Editing a minibinder against a DUF3024 domain-containing protein

The target was a DUF3024 domain-containing protein from Gammaproteobacteria: MSFEGFMAISEFEVFKVEKAAKQFCLNKNNPFPPEQLYIDYRMEDQTLYFLEVRPKWDDPTLKTEFPVAKFIYIKKDKVWKLYWPRQNSKWQQYAPDGINQHLEPLFKIVSEDLKGCFWG

The starting design was a minibinder of 66 residues: QISIAEARSQFRRYKRYARDYYPYKYLRLLKKAKDVKEAFKAYIEVEKEFEKSMDEVLEKLYKLLQ

In silico complex, binder last:
Amino acid sequence: MSFEGFMAISEFEVFKVEKAAKQFCLNKNNPFPPEQLYIDYRMEDQTLYFLEVRPKWDDPTLKTEFPVAKFIYIKKDKVWKLYWPRQNSKWQQYAPDGINQHLEPLFKIVSEDLKGCFWG
Amino acid sequence: QISIAEARSQFRRYKRYARDYYPYKYLRLLKKAKDVKEAFKAYIEVEKEFEKSMDEVLEKLYKLLQ
Repeated sequence: MSFEGFMAISEFEVFKVEKAAKQFCLNKNNPFPPEQLYIDYRMEDQTLYFLEVRPKWDDPTLKTEFPVAKFIYIKKDKVWKLYWPRQNSKWQQYAPDGINQHLEPLFKIVSEDLKGCFWG
Repeated sequence: QISIAEARSQFRRYKRYARDYYPYKYLRLLKKAKDVKEAFKAYIEVEKEFEKSMDEVLEKLYKLLQ
């Protein structure tokens, strides 16, 4: 197993990603009652997820999570790739502008959702 | 401050969620209703809550457009 095969994005870069993701979630949660639905994030290795959390329909004391967006960092190319969830539980890469060195333009794509991929 | 595209997508998101949430809330209340008057009261309360919720989300999104 090569030394380069274990190299993920740095802890400092992860911290910056999580800070941006937290701010995105705060902005998206502002207009809605938080006890009804909210957006959260999860960072796993080189992948950032946004999810929507809602109460379960049959027991509102329990929560369920729905995928919203996925961003995969490609270290070789130093870019993020944006994915959206298809109905068949598959992630599809966003086109044509779903690749960027920076997350902020990709976050804007998700926020505006001009093709209806992320928010329906 | 958000764009109009962002406000429209966020309201669409809330409408989709509310379309499931409020009918299910009514069904839960209906299970507890002892007679037809309690069932109709539950319907009225859920409809009032739904309309109020939609108005509040629209108002918050409108304020963010600035």

The site offered a hydrophobic patch, including target Phe32, Leu37 and Trp119, among polar and charged residues such as Lys28, Gln36, Glu52, Arg54 and Asp113. The binder laid its first helix across this surface, from target Glu112 to Trp57, while its second helix rested against target Pro31 and Phe32. All structures and binding effects here came from computation, with nothing measured. Each round edited the template, meaning the best binder so far.

In round one, glutamine 10 to leucine with arginine 13 to glutamate appeared to impair predicted binding severely. Binder Gln10 had leaned on target Lys28 and Phe32, and binder Arg13 had formed a salt bridge with target Glu52. The variant could not be placed reliably, but a glutamate facing Glu52 may have turned attraction into repulsion.

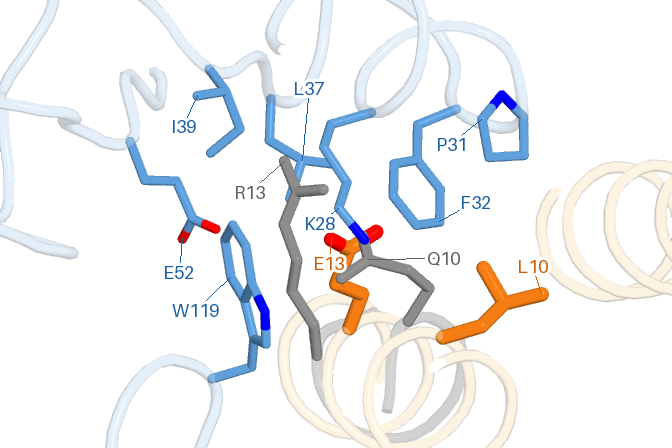
Glutamine 10 to leucine and arginine 13 to glutamate are overlaid on the earlier pose, old side chains gray and new ones orange, with target residues including Lys28, Phe32 and Glu52 in blue. Throughout, dashed lines are the polar contacts of just the one model drawn; the description keeps to bonds found in a majority of the models.

When it came to round two, arginine 12 to glutamate and lysine 60 to arginine, predicted binding stayed about where it was. Binder position 12 lost its salt bridge to target Asp113 and its hold on Gly120, while position 60 still lay against target Pro31. Contacts gained elsewhere, including a hydrogen bond from binder Glu6 to target Ser111, may have compensated. The template was unchanged.

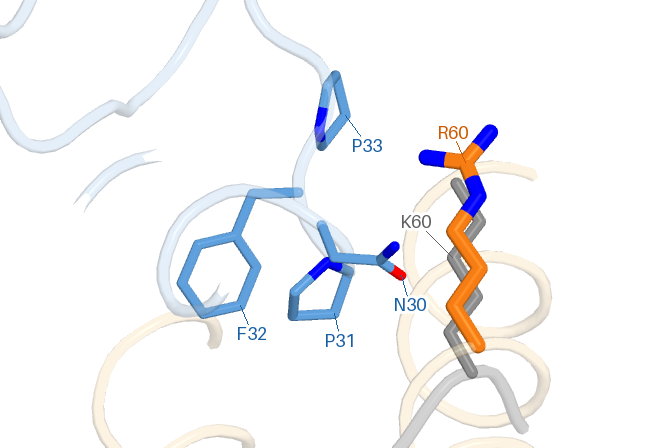
Lysine 60 to arginine is shown beside target Asn30, Pro31 and Phe32.

Carrying serine 3 to arginine and serine 9 to asparagine, the binder of round three was expected to attach less firmly. Binder Ser3 had hydrogen-bonded to target Glu112, and binder Ser9 to the backbone of target Ser111. Longer side chains may have fitted these spots poorly, though there was no trustworthy structure to check.

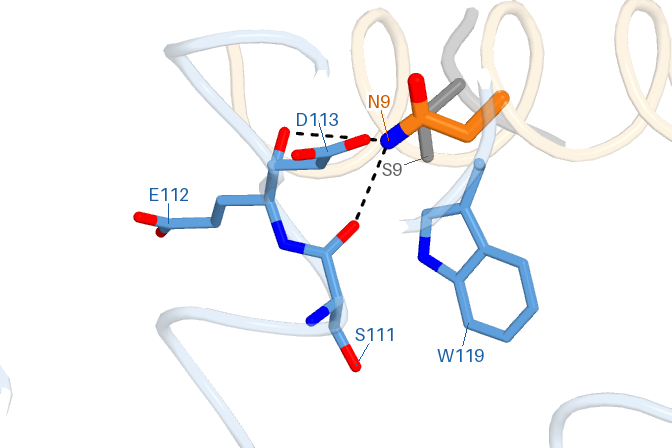
Serine 9 to asparagine is shown near target Ser111, Glu112 and Trp119.

In round four, arginine 13 to leucine with arginine 28 to aspartate appeared to improve predicted binding greatly. Binder Leu13 nestled against target Phe32, Leu37 and Trp119, and binder Arg16 took over the salt bridge to target Glu52. Burying a charge is costly, so leucine plausibly suited this patch better than arginine had. Farther along the helix, binder Arg28 had bonded to the backbone of target Trp57, and its replacement both hydrogen-bonded to Trp57 and lay against it, despite the like charge of target Asp58 nearby. Neither edit was tested alone, and both entered the template.

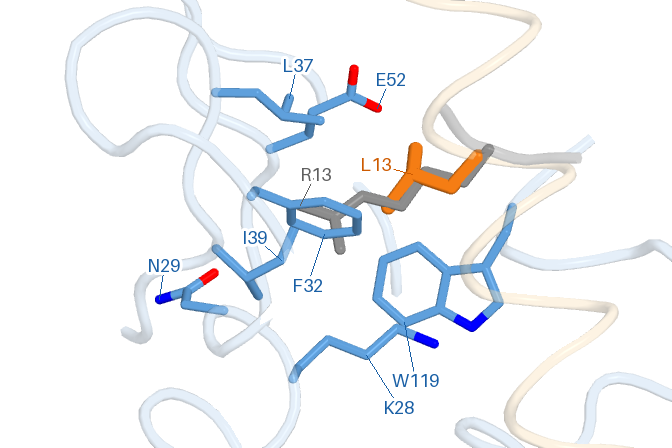
Arginine 13 to leucine is shown among target Phe32, Leu37, Glu52 and Trp119.

As for round five, serine 9 to glycine and leucine 61 to valine, modelled binding got worse. Binder Ser9 had hydrogen-bonded to target Lys28 and Ser111, whereas glycine only grazed the surface. Binder Val61 still reached target Pro31, but several contacts with target Gln36 disappeared. Glycine has no hydroxyl and tends to loosen helices, and either property may have mattered.

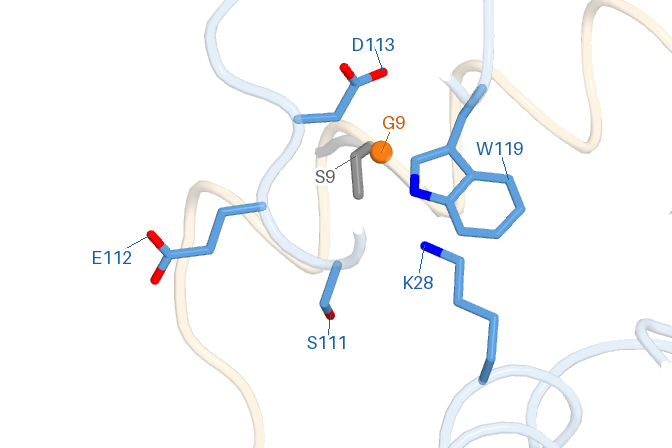
Serine 9 to glycine is shown with target Lys28, Ser111 and Trp119.

With tyrosine 21 to arginine and leucine 29 to isoleucine, the binder of round six was predicted to attach far less firmly. Binder Tyr21 had covered target Gln36 and Trp57, and binder Leu29 had also met Trp57. The arginine hardly reached that tryptophan, the isoleucine made no lasting contact, and binder Lys25 and Asp28 lost their packing there too. Uncovering the large aromatic ring was a likely cost.

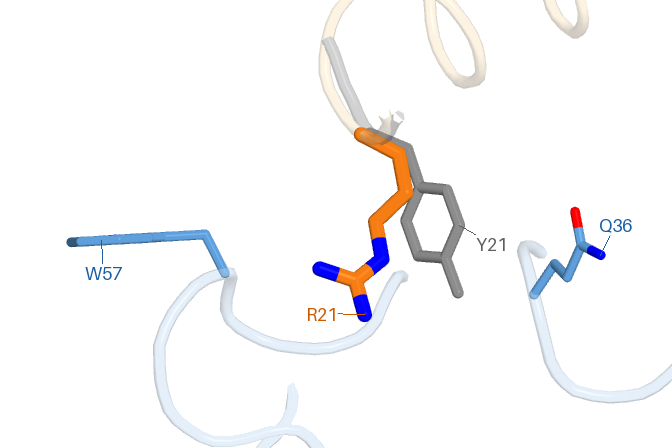
Tyrosine 21 to arginine is shown beside target Gln36 and Trp57.

In round seven, leucine 13 to tyrosine with leucine 61 to tyrosine appeared to weaken computed binding sharply. Binder Leu13 had occupied the hydrophobic patch, and Leu61 had rested on target Pro31. No dependable arrangement emerged, so crowding by the larger rings remained only a possible explanation.

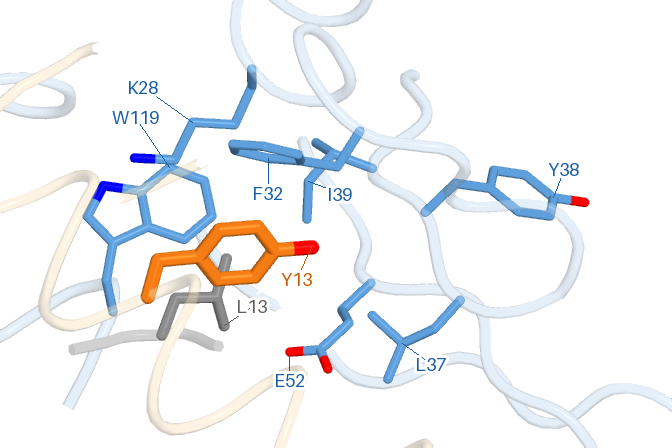
Leucine 13 to tyrosine is shown among target Phe32, Leu37 and Trp119.

When it came to round eight, tyrosine 17 to valine and leucine 64 to glutamine, predicted binding got better. Binder Val17 gave up the tyrosine's contacts with target Gln36 but kept those with Leu37 and Arg54, while binder Tyr14 and Tyr22 now pressed against Gln36. The smaller residue may have let its neighbours settle closer. Binder Gln64 touched target Asn30, as the leucine had. Both edits joined the template.

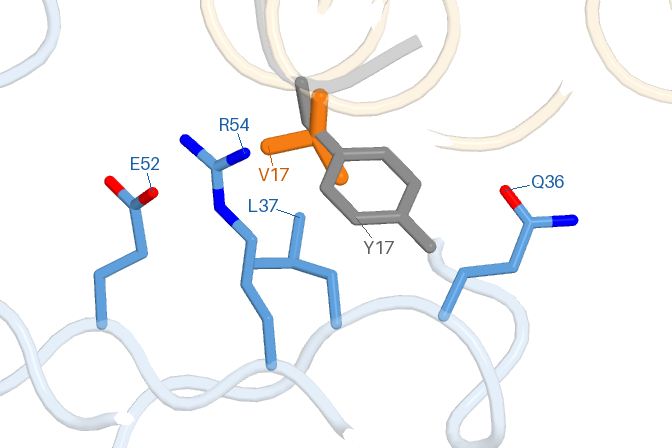
Tyrosine 17 to valine is shown near target Gln36, Leu37 and Arg54.

Carrying glutamine 10 to serine and tyrosine 24 to aspartate, the binder of round nine was expected to attach more firmly. Binder Ser10 hydrogen-bonded to target Lys28 and touched Phe32, doing much of the glutamine's work with a shorter side chain. Binder Asp24 largely let go of target Trp57, where the tyrosine had rested. On the second helix, binder Val57 reached target Phe32 and binder Gln64 bonded to target Asn30, suggesting a snugger fit. This became the template.

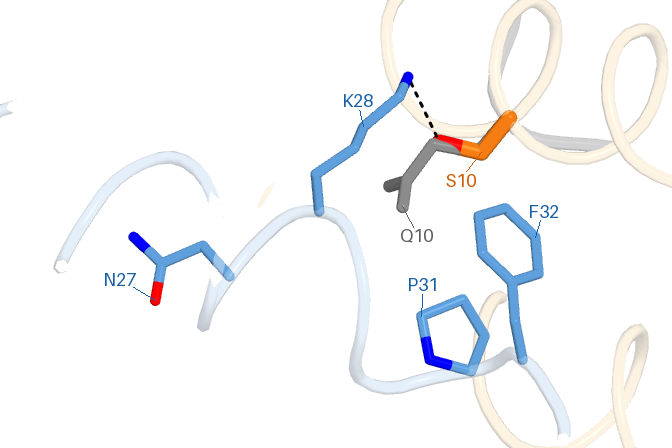
Glutamine 10 to serine is shown beside target Lys28 and Phe32.

In round ten, serine 3 to threonine with tyrosine 14 to phenylalanine appeared to impair modelled binding heavily. Binder Ser3 had bonded to target Glu112, while binder Tyr14 had lain against target Phe32 and Pro33 and hydrogen-bonded to Gln36. Threonine keeps a hydroxyl and phenylalanine has none, which cast suspicion on position 14, although the variant's placement was too uncertain to confirm it.

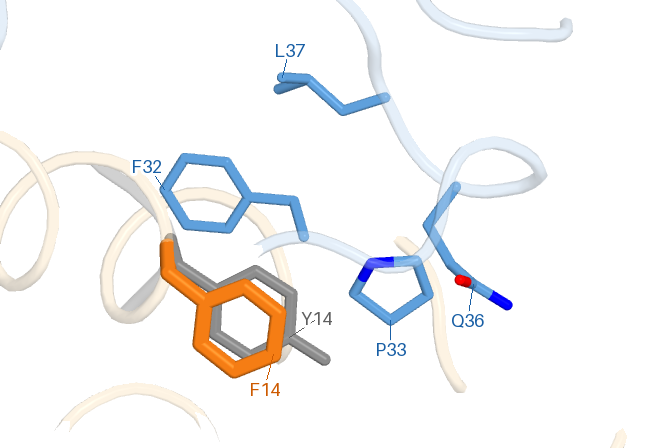
Tyrosine 14 to phenylalanine is shown with target Phe32, Pro33 and Gln36.

As for round eleven, serine 3 to threonine and tyrosine 26 to alanine, predicted binding got much worse. No reliable complex showed the fate of the bond to target Glu112. Binder Tyr26 had made no consistent contact with the target, so the interface offered little explanation. Its ring may have supported the binder's own fold.

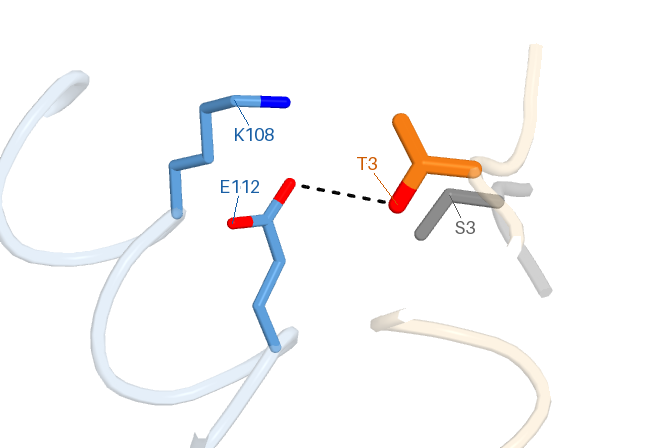
Serine 3 to threonine is shown near target Lys108 and Glu112.

With aspartate 20 to glutamate and phenylalanine 50 to methionine, the binder of round twelve was predicted to hold far less firmly. Binder position 20 kept its salt bridge to target Arg54, and position 50 had no regular target contact before or after. Only the hydrogen bond from binder Gln64 to target Asn30 was lost, which hardly explained so large a drop.

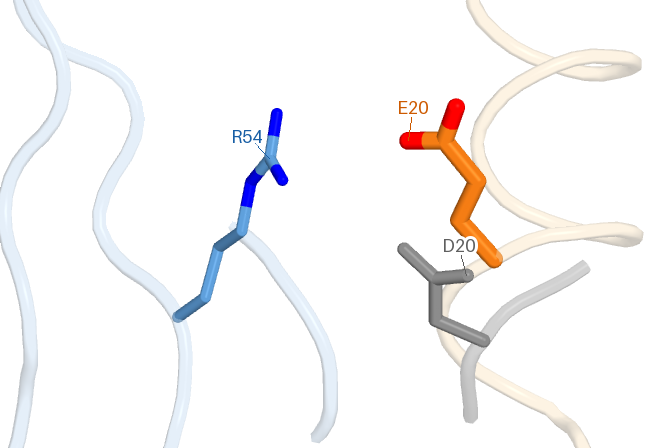
Aspartate 20 to glutamate is shown beside target Arg54.

In round thirteen, arginine 12 to histidine with valine 57 to isoleucine appeared to damage predicted binding badly. Binder Arg12 had engaged target Asp113 and Gly120, and binder Val57 had sat against target Pro31 and Phe32. The variant found no convincing position. Since losing Arg12 had been tolerated in round two, a broken salt bridge seemed insufficient, and histidine itself or extra bulk at 57 may have contributed.

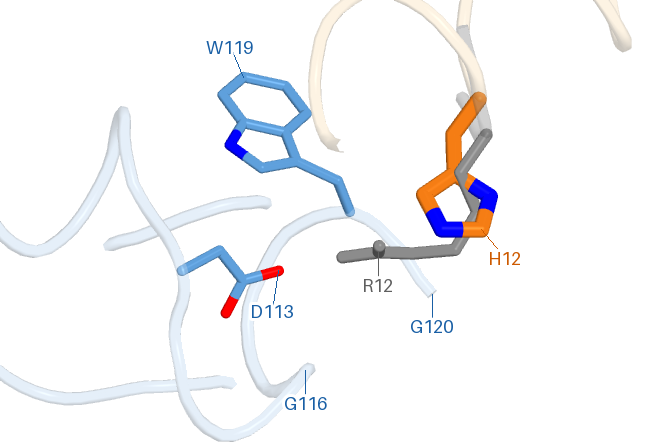
Arginine 12 to histidine is shown with target Asp113, Trp119 and Gly120.

When it came to round fourteen, tyrosine 21 to alanine and lysine 25 to leucine, computed binding got far worse. Both original binder residues had leaned on target Trp57, and the tyrosine on target Gln36 as well. The new contacts could not be established, but the result echoed round six and again suggested that covering Trp57 mattered.

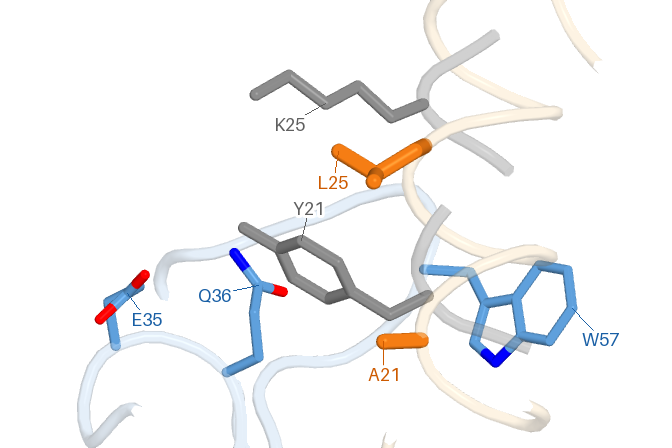
Tyrosine 21 to alanine and lysine 25 to leucine are shown near target Glu35, Gln36 and Trp57.

Carrying serine 3 to threonine and glutamate 56 to asparagine, the binder of round fifteen was expected to attach more firmly. Binder Thr3 kept the hydrogen bond to target Glu112, and position 56 made no stable target contact in either form. Binder Asp28 regained a bond to target Trp57, while the second helix lost the contacts it had gained in round nine, leaving the cause unclear. Both edits went into the template. Threonine was evidently acceptable, which pointed to its partner edits as the trouble in rounds ten and eleven.

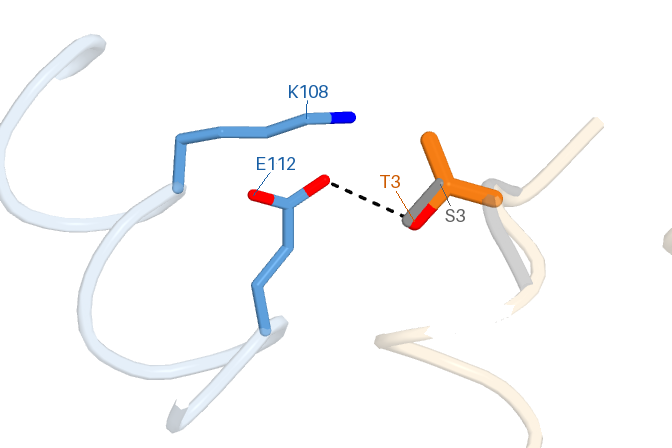
Serine 3 to threonine is shown alongside target Lys108 and Glu112.

In round sixteen, tyrosine 14 to phenylalanine with aspartate 20 to glutamate appeared to impair predicted binding severely. The template had linked binder Tyr14 to target Gln36 and binder Asp20 to target Arg54, and the variant had no dependable placement. Each edit had already accompanied a large loss, so the missing hydroxyl, the longer acid or both could have been responsible.

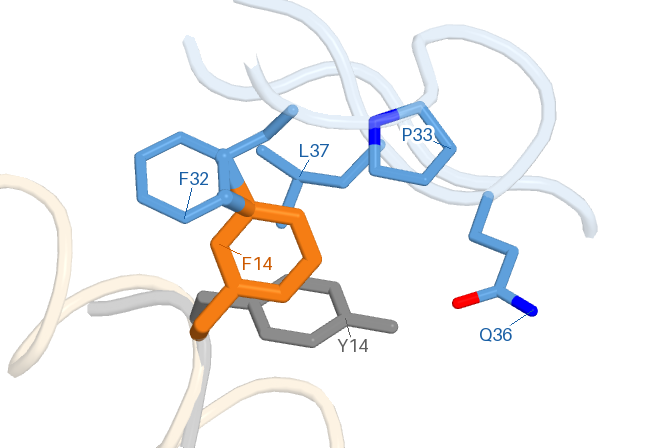
Tyrosine 14 to phenylalanine is shown among target Phe32, Gln36 and Leu37.

As for round seventeen, serine 10 to glutamate and aspartate 20 to glutamate, modelled binding got much worse. Binder Ser10 had fitted beside target Lys28 and Phe32, and binder Asp20 had paired with target Arg54. A charge next to Phe32 may have been unwelcome, but the structure was uncertain, and glutamate at 20 had accompanied a steep decline every time it appeared.

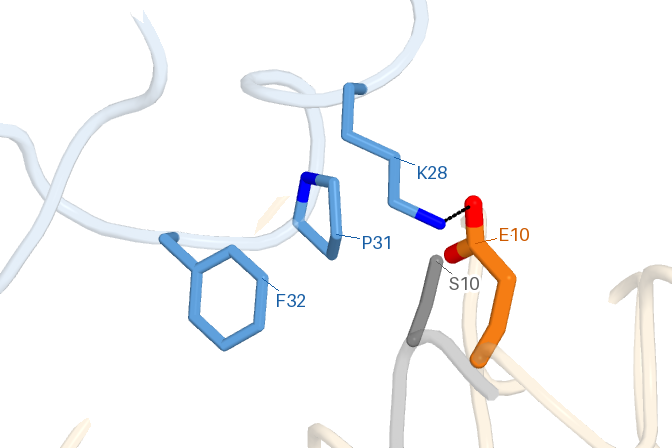
Serine 10 to glutamate is shown near target Lys28, Pro31 and Phe32.

The best design was the template from round fifteen, predicted to bind far better than the start. It carried Thr3, Ser10, Leu13, Val17, Asp24, Asp28, Asn56 and Gln64.

Its sequence was: QITIAEARSSFRLYKRVARDYYPDKYLDLLKKAKDVKEAFKAYIEVEKEFEKSMDNVLEKLYKQLQ

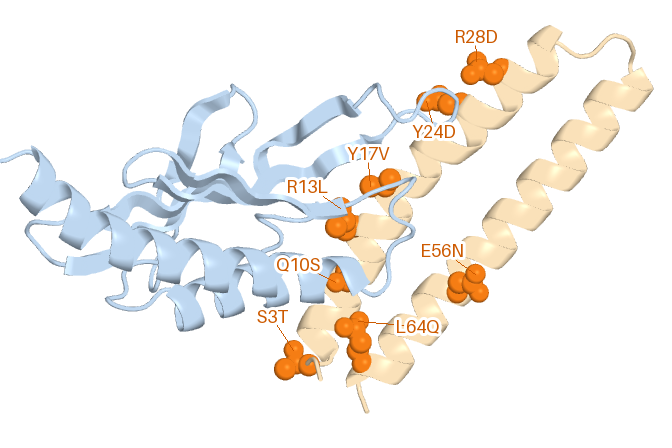
The whole final complex is shown with the target pale blue, the binder pale orange and the side chains that differ from the start as orange spheres.

So what did this target want? Because edits came in pairs, the preferences at single positions remained inferences. The predictions favored a first helix with a compact hydrophobic centre: leucine at binder position 13 against target Phe32, Leu37 and Trp119, and valine at 17 against target Leu37 and Arg54. They favored small hydroxyl-bearing residues at binder positions 3, 9 and 10, bonding to target Glu112, Ser111 and Lys28 respectively.

Around that centre, the favored binder kept tyrosines at 14 and 22 to hydrogen-bond with target Gln36, and surrounded target Trp57 with its own Tyr21, Lys25, Asp28 and Leu29. Binder Arg12, Arg16 and Asp20 paired with target Asp113, Glu52 and Arg54, though the first of these bridges seemed dispensable. The second helix added packing along target Asn30 and Pro31.

The predictions went against designs with a charge or a bulky ring at binder position 13, glycine or asparagine at 9, or a replacement for Tyr21 or Tyr26. They also counselled against trusting an edit for looking conservative, since every design with phenylalanine at 14 or glutamate at 20 was predicted to bind far worse.